The target is a BetI-type transcriptional repressor C-terminal domain-containing protein.

Target sequence: MNSSPPPLSLSITYKQAQRLTHYIQIFRRFAWENIEPTAERNAELRALQALHGRIMSKMDQHNESITLSIMPDERLAMKMMISHVLGRYQVSAATRERTLAIADLTALKSFLDGN

Starting antibody Fv, numbered sequentially along each chain: VH: EVQLQQSGPELVKPGASVKMSCKASGYTFTSYAMHWVKQKPGQGLEWIGYISPKSGYTKYNEKFKGKATLTSDKSSSTAYMELSSLTSEDSAVYYCARLTKLYYWGQGTLVTVSA VL: DIVMTQSPATLSVTPGDRVSLSCRASQSIEDFLHWYRQKSHESPRLLIKYADELVSGIPSRFSGSGSGSDFTLSINSVEPEDVGVYYCQNVHNFLLTFGSGTKLEIK

Computed backbone of the complex, before any changes:
Amino acid sequence: MNSSPPPLSLSITYKQAQRLTHYIQIFRRFAWENIEPTAERNAELRALQALHGRIMSKMDQHNESITLSIMPDERLAMKMMISHVLGRYQVSAATRERTLAIADLTALKSFLDGN
Amino acid sequence: EVQLQQSGPELVKPGASVKMSCKASGYTFTSYAMHWVKQKPGQGLEWIGYISPKSGYTKYNEKFKGKATLTSDKSSSTAYMELSSLTSEDSAVYYCARLTKLYYWGQGTLVTVSA
Amino acid sequence: DIVMTQSPATLSVTPGDRVSLSCRASQSIEDFLHWYRQKSHESPRLLIKYADELVSGIPSRFSGSGSGSDFTLSINSVEPEDVGVYYCQNVHNFLLTFGSGTKLEIK
């Protein structure tokens, strides 16, 4: 019996992909510095590292639109990343960066929650 | 005034084991991993592994699996490293270190393996 | 296994010189690289986090740059107290691999 869910397909612009890599790196540094180093933490960070690498590879193709396959373990890790990084921006100073980040992360959260 | 106070130098025979200590003060011991690093005389730094004092989780450099054993005692805020089956290649200074957020190093424990 | 290669092995300079120390990773480690200085008979001291973040208390003459696999530590005006061995450290794969070191000495 194999019940692994299929990967999710996420389509985003090149600019959205650039910002997504930034959000992933914010969380990876935070987790390395602040989350107890357990097997679980390390598994979540490995999933985000793999996703980050695939995003970077897709961005090297320089297409205006990027389609990503989000693996099941990456979905869980993304939810953790979104929760942390969104919360961080929500309490930060009002800037254009903050506005874009809240919009990006809210949309990603809705996408993951709806699938 | 964070301090990592390591146990004194050890002179040991080949084939024996040695256990050294690293007592932490000035911060919450269970909140941060304790790392161990080897430095042979006149040579560079080599990472051995870490222990999370809260959970007991350990991660080792593959080169040191079977050689080094990391433990800790929450009640005394002390981390330990045991080196087994000593050879002359194990003669080195061994540092404990906190390598997250603010970085602190112990003073080192010299181990000399001599027939 | 990620191998960290530092060059040159030894760098002899005059006080006031601008110097650069190189660190190369055998595969991309993104910006997950730290720099340390170890003075003779002392424990290492962290200088730079994540390739370019200067640690509080470290003089502003120190800076870091690079990403991917090629990294540089720069000292814009070397002072006599800067002598020691400089190590880069990979923190990318939860394995804390150190480079071979660059010894900085005054002519």

All structures and outcomes here are computational predictions about the interface, not measurements.

## Variant 1: Two tyrosines

Heavy-chain Y57V replaces a ring that lies against target P37, T38 and A39 and hydrogen-bonds to N42. Light-chain Y50R replaces one that rests on target R29 and hydrogen-bonds to E33.

The variant greatly underperforms the starting design in silico, with no reliable binding pose. Losing either ring could matter, as could putting arginine beside target R29.

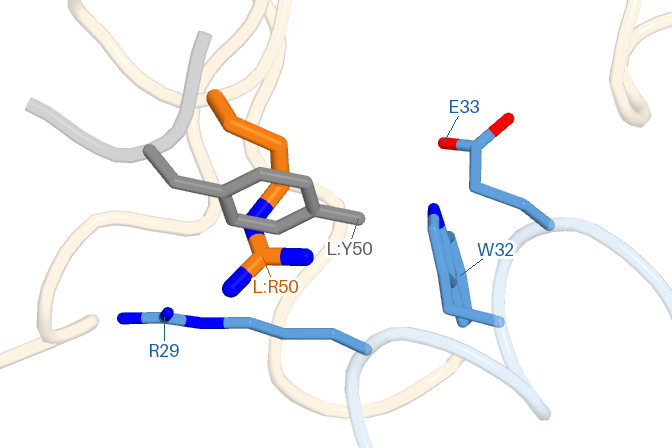
Light-chain Y50R, with the old side chain gray, the new one orange, and target R29, W32 and E33 blue. Each close-up shows one of several predicted models, with close polar atoms joined by dashes; only those that persist from model to model count as bonds in the text.

## Variant 2: Trading ring positions

Heavy-chain Y57N revisits the tyrosine covering target P37 to A39, while light-chain E53Y replaces a salt-bridge partner of target R29.

The modelled interaction gets weaker. The asparagine only grazes its patch and the new tyrosine finds no steady contact, losses that apparently outweigh a new hydrogen bond from heavy-chain Y103 to target E33.

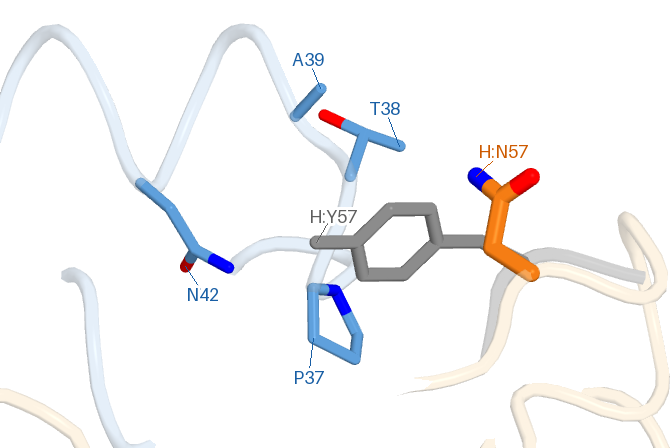
Heavy-chain Y57N beside target P37, T38, A39 and N42.

## Variant 3: Around target E33

Heavy-chain K101T alters a residue that hydrogen-bonds to target N34 and makes a backbone hydrogen bond with E33. Light-chain Y50S shrinks the tyrosine touching target R29 and E33.

The predicted effect is strongly negative, and no dependable pose emerges. The shorter side chains may not reach their partners.

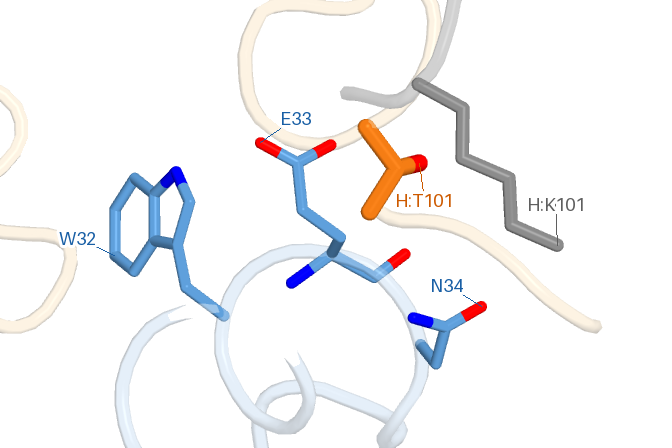
Heavy-chain K101T overlaid on the earlier pose, with target W32, E33 and N34.

## Variant 4: One ring in, one out

Heavy-chain T100Y enlarges a residue nestled against target E33, and light-chain F32N removes the ring on target R28.

This pair is computed to be highly unfavorable. Without a trustworthy pose, crowding and lost packing are only possible explanations.

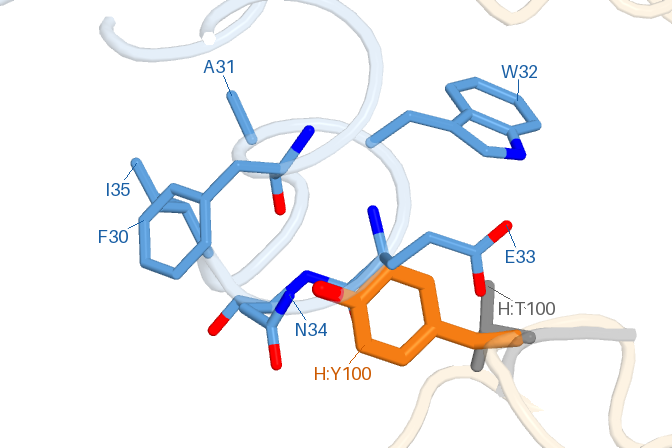
Heavy-chain T100Y overlaid on the earlier pose, with target F30 through I35.

## Variant 5: Polar to hydrophobic

Light-chain E30W/N93L replaces a glutamate that bonds with target R28 and H52, and an asparagine that hydrogen-bonds to target Q49.

The changes are predicted to destabilize the complex severely, leaving its arrangement uncertain. Hydrophobic side chains probably suit these polar partners poorly.

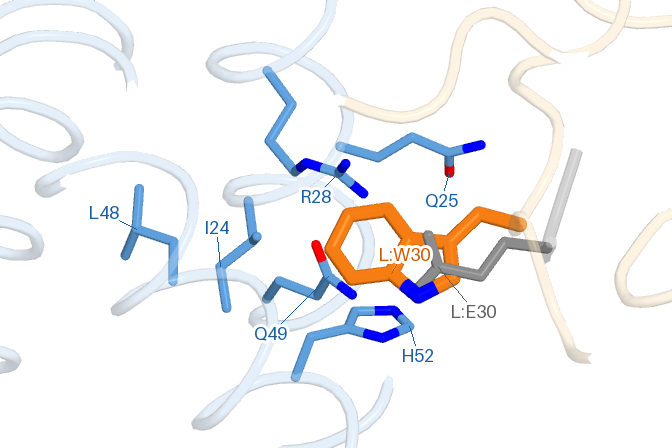
Light-chain E30W near target Q25, R28, Q49 and H52.

## Variant 6: A hydroxyl and a ring

Heavy-chain Y50F keeps the ring that touches target P37 but removes the hydroxyl bonded to N42. Light-chain F32Q replaces the ring against target R28.

The modelled interaction gets much weaker, with no convincing pose. Either loss could be responsible, and the starting design remains the current lead.

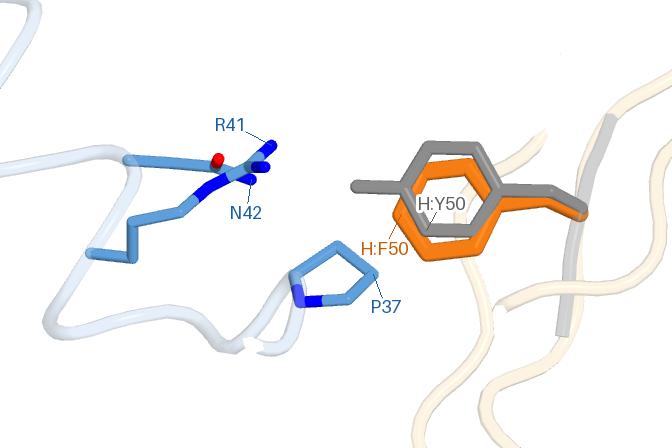
Heavy-chain Y50F overlaid on the earlier pose, with target P37, R41 and N42.

## Variant 7: Small adjustments

Heavy-chain S52A alters a serine that touches target E36 and P37 and hydrogen-bonds to E36. Light-chain D31E lengthens an acid paired with target R29.

The variant far outperforms the start in silico and becomes the current lead. Alanine keeps the packing without the hydrogen bond. The glutamate retains its salt bridge, lies along target R29 and hydrogen-bonds to Q25, which light-chain E30 now also reaches. Extra reach plausibly helps, though neither change is tested alone.

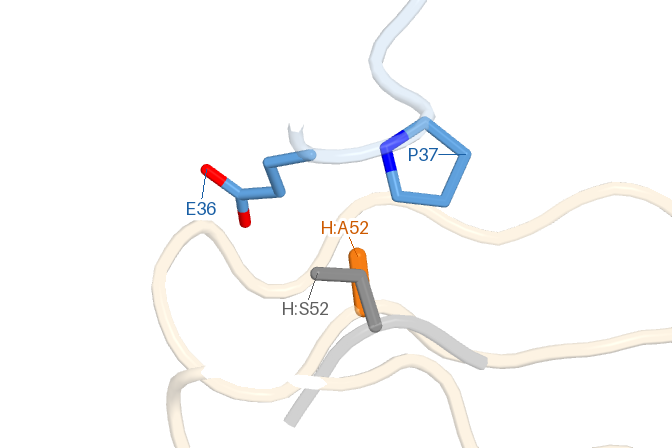
Heavy-chain S52A beside target E36 and P37.

## Variant 8: Around target R29

Light-chain Y50V/E53Q replaces the tyrosine spanning target R29 and E33 and neutralizes a salt-bridge partner of R29.

The predicted effect is sharply negative. Valine touches only target R29, which the glutamine merely brushes. Heavy-chain K101 and Y103 gain hydrogen bonds to target E33, but heavy-chain S55 loses its bonds to target E36, suggesting that the disturbance spreads.

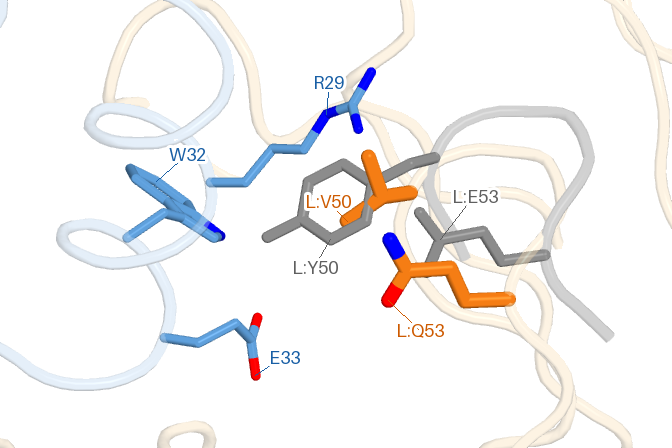
Light-chain Y50V/E53Q with target R29, W32 and E33.

## Variant 9: A charge and an aromatic

Heavy-chain Y103R replaces a residue that scarcely reaches target E33, while light-chain L96F enlarges one resting on target W32.

The computed effect is roughly neutral, so neither change is kept. Phenylalanine still meets target W32, arginine forms a salt bridge with E33, and light-chain N93 gains a bond to target Q49. Losses may offset this: light-chain K49 gives up its bridge to target E33, and heavy-chain S55 its bonds to target E36.

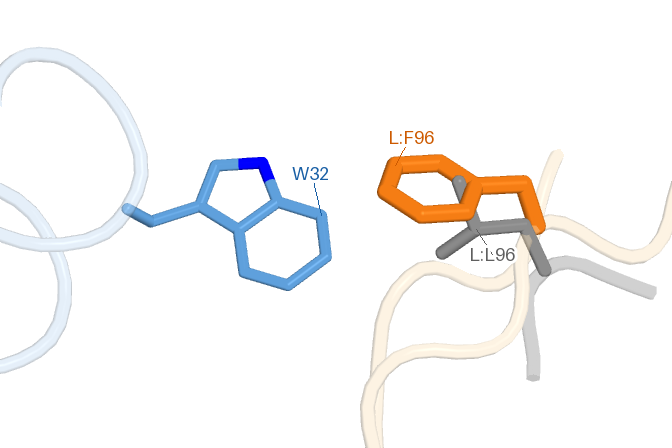
Light-chain L96F against target W32.

## Variant 10: Facing target E36 and Q49

Heavy-chain K54N and light-chain H92Y alter residues lying against target E36 and Q49, respectively.

Together they are predicted to stabilize the complex, and both enter the current lead. Each keeps its packing partner, and the asparagine adds a hydrogen bond to target E36. That bond or the larger ring could explain the gain.

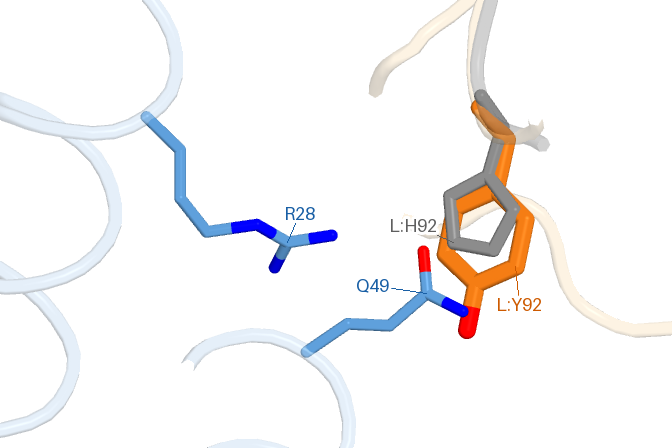
Light-chain H92Y with target R28 and Q49.

## Variant 11: A little more bulk

Light-chain F32Y/V91I adds a hydroxyl to the ring on target Q25 and R28, and enlarges the valine on target W32.

The variant underperforms in silico. Tyrosine adds a hydrogen bond to target Q25 and packing with R29, isoleucine stays on W32, and light-chain E53 regains its bridge to target R29. Heavy-chain T100 loses contact with target E33, but the contacts do not clearly explain the decline.

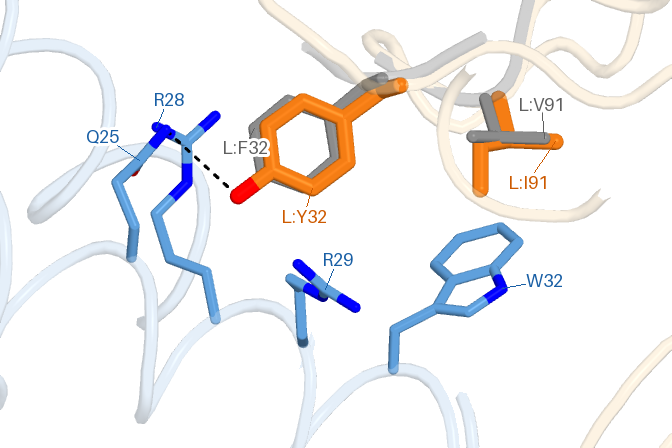
Light-chain F32Y/V91I among target Q25, R28, R29 and W32.

## Variant 12: Two phenylalanines

Light-chain F32Y/F94I alters the ring on target Q25 and R28 again, along with one spanning target W32, N42, L45 and R46.

This combination is computed to be unfavorable. The bond to target Q25 and the light-chain E53 bridge reappear, but isoleucine reaches only target W32 and N42, and light-chain E31 loses its packing against target R29. Reduced coverage may hurt, as may the tyrosine shared with the previous variant.

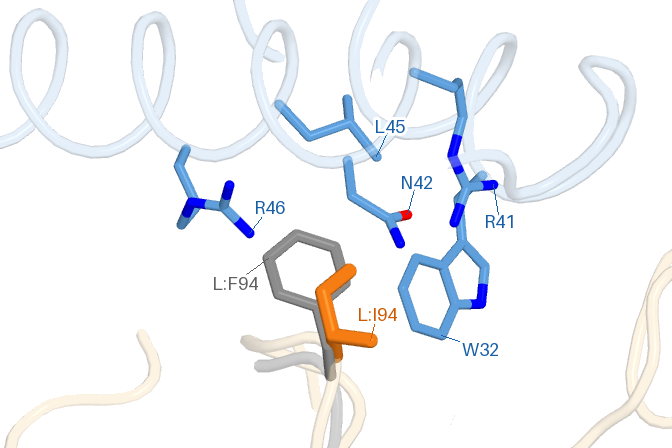
Light-chain F94I with target W32, R41, N42, L45 and R46.

## Variant 13: A reversion and a proline

Heavy-chain N54K restores lysine where asparagine hydrogen-bonds to target E36. Light-chain L95P changes a loop residue without a consistent target contact.

The modelled interaction gets stronger, making this the current lead. Lysine only rests against target E36, and proline makes no steady contact either. Light-chain E53 and N93 regain bonds to target R29 and Q49, while light-chain F94 leaves target L45 and R46. Proline may help indirectly by shaping the loop, but its effect is not isolated.

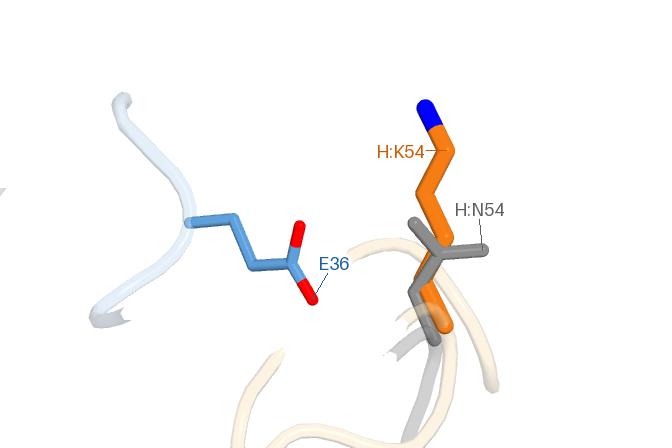
Heavy-chain N54K beside target E36.

## Variant 14: Position 50 in both chains

Heavy-chain Y50F removes the hydroxyl bonded to target N42 and the P37 backbone. Light-chain Y50E puts an acid in place of the ring on target R29 and E33.

The predicted effect is heavily negative, and the pose is unresolved. Lost hydrogen bonds and repulsion from target E33 are plausible causes.

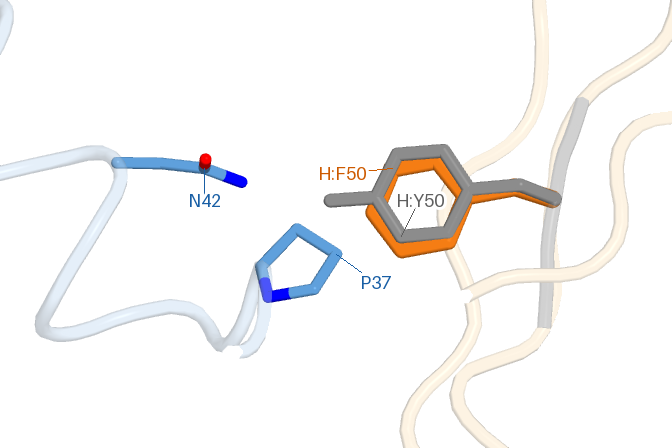
Heavy-chain Y50F overlaid on the earlier pose, with target P37 and N42.

## Variant 15: Two aliphatic side chains

Light-chain E31L/Y50I replaces two neighbors of target R29, which also hydrogen-bond to target Q25 and E33, respectively.

The variant underperforms by a wide margin in silico and has no reliable pose. A likely reason is that neither replacement can supply those polar bonds or the salt bridge to target R29.

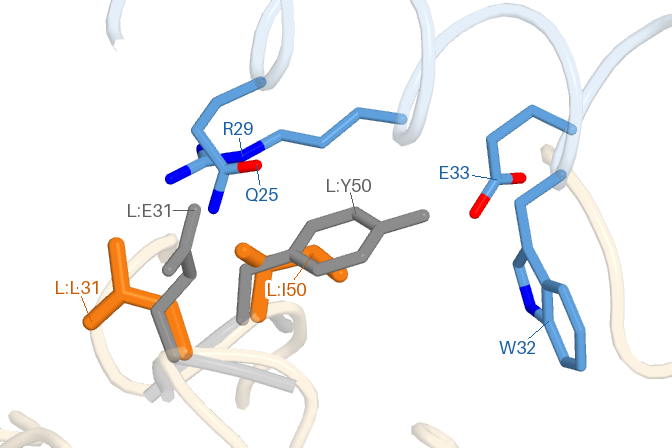
Light-chain E31L/Y50I overlaid on the earlier pose, with target Q25, R29, W32 and E33.

## Variant 16: Moving a charge

Light-chain E30N/N93D neutralizes the acid bonded to target Q25 and R28, and puts a charge on the hydrogen-bond partner of target Q49.

The pair is predicted to destabilize the complex. Asparagine hydrogen-bonds to target Q25 and R28, while aspartate trades Q49 for a salt bridge with R46. That bridge apparently cannot make up for losing the R28 bridge and the Q49 bond.

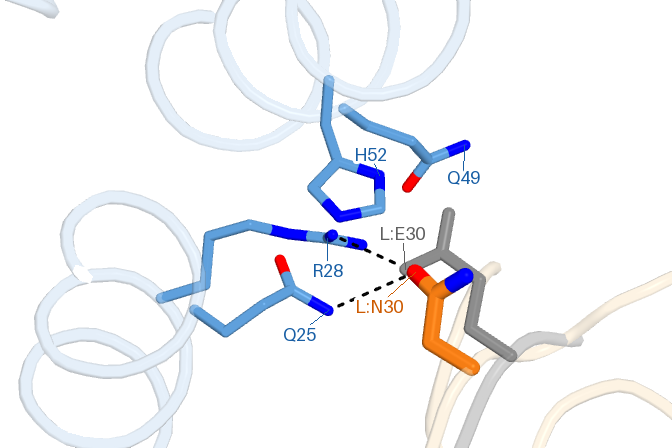
Light-chain E30N with target Q25, R28, Q49 and H52.

## Variant 17: Along the target loop

Heavy-chain Y50F/Y57L alters the tyrosine bonded to target P37 and N42 and the one covering P37 to A39.

The result is computed to be very unfavorable. Phenylalanine hardly meets target P37, and leucine touches only T38. Heavy-chain T100 gains contact with target W32, but heavy-chain A33, A52 and S55 lose contacts with target P37 or E36, suggesting a looser hold on the whole loop.

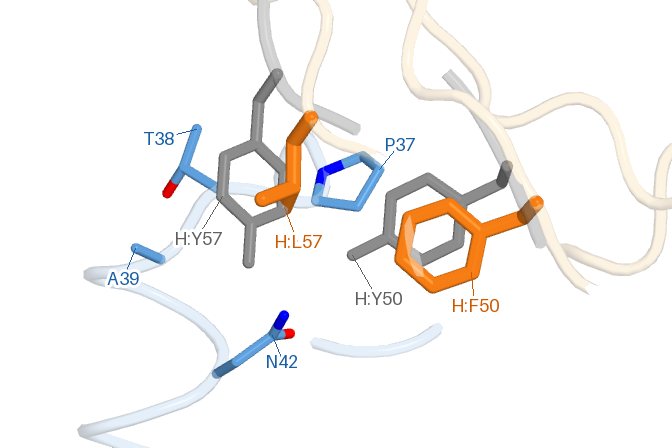
Heavy-chain Y50F/Y57L with target P37, T38, A39 and N42.

## Variant 18: Two hydrogen-bond donors

Heavy-chain Y50T/S55L shortens the tyrosine bonded to target P37 and N42 and replaces the serine bonded to target E36.

The modelled interaction becomes far weaker, with no settled pose. Threonine is probably too short to stand in for tyrosine, and leucine has no hydroxyl to offer.

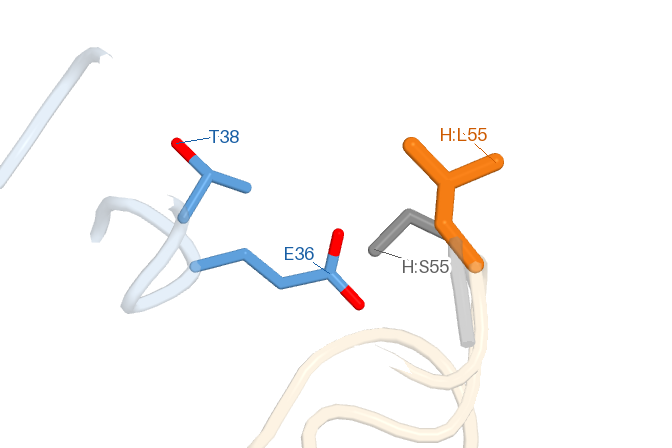
Heavy-chain S55L near target E36 and T38.

## What the predictions favor

Variant 13 is the best design overall and far outperforms the start in silico. It carries heavy-chain S52A and light-chain D31E/H92Y/L95P, and its interface is confidently predicted.

Final sequence: VH: EVQLQQSGPELVKPGASVKMSCKASGYTFTSYAMHWVKQKPGQGLEWIGYIAPKSGYTKYNEKFKGKATLTSDKSSSTAYMELSSLTSEDSAVYYCARLTKLYYWGQGTLVTVSA VL: DIVMTQSPATLSVTPGDRVSLSCRASQSIEEFLHWYRQKSHESPRLLIKYADELVSGIPSRFSGSGSGSDFTLSINSVEPEDVGVYYCQNVYNFPLTFGSGTKLEIK

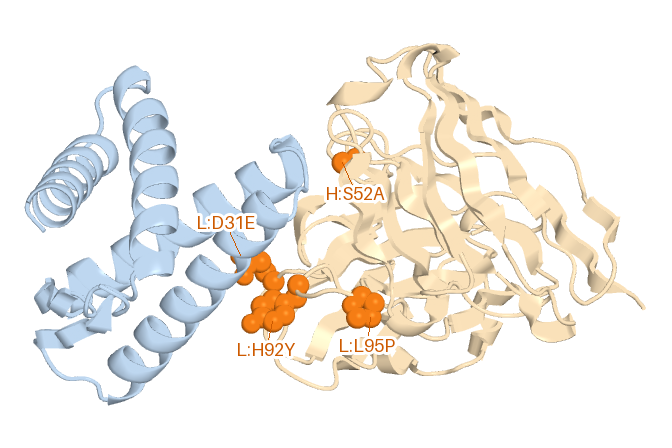
The final complex, with the target pale blue, the binder pale orange, and side chains that differ from the start as orange spheres.

Along the target's Q25 to E33 helix, the predictions favor acids facing the arginines: light-chain E30 for target R28, and light-chain E31 and E53 for target R29. They also favor light-chain Y50, which combines packing with a hydrogen bond to target E33, and light-chain F32 against target R28. Heavy-chain T100 and K101 cover target E33 and N34.

Target W32 is met by hydrophobic light-chain V91, F94 and L96, and target Q49 by light-chain Y92 and polar N93. The target's E36 to T38 loop appears to prefer tyrosines at heavy-chain 50 and 57, a small residue at 52 and a hydrogen-bonding serine at 55.

The predictions discourage replacing heavy-chain Y50, heavy-chain Y57, light-chain F32 or light-chain Y50, neutralizing the light-chain acids, or putting bulky hydrophobic residues at hydrogen-bonding sites. Because the changes come in pairs, these individual preferences remain inferences. The predicted gains come from modest changes that leave the aromatic and charged anchors in place.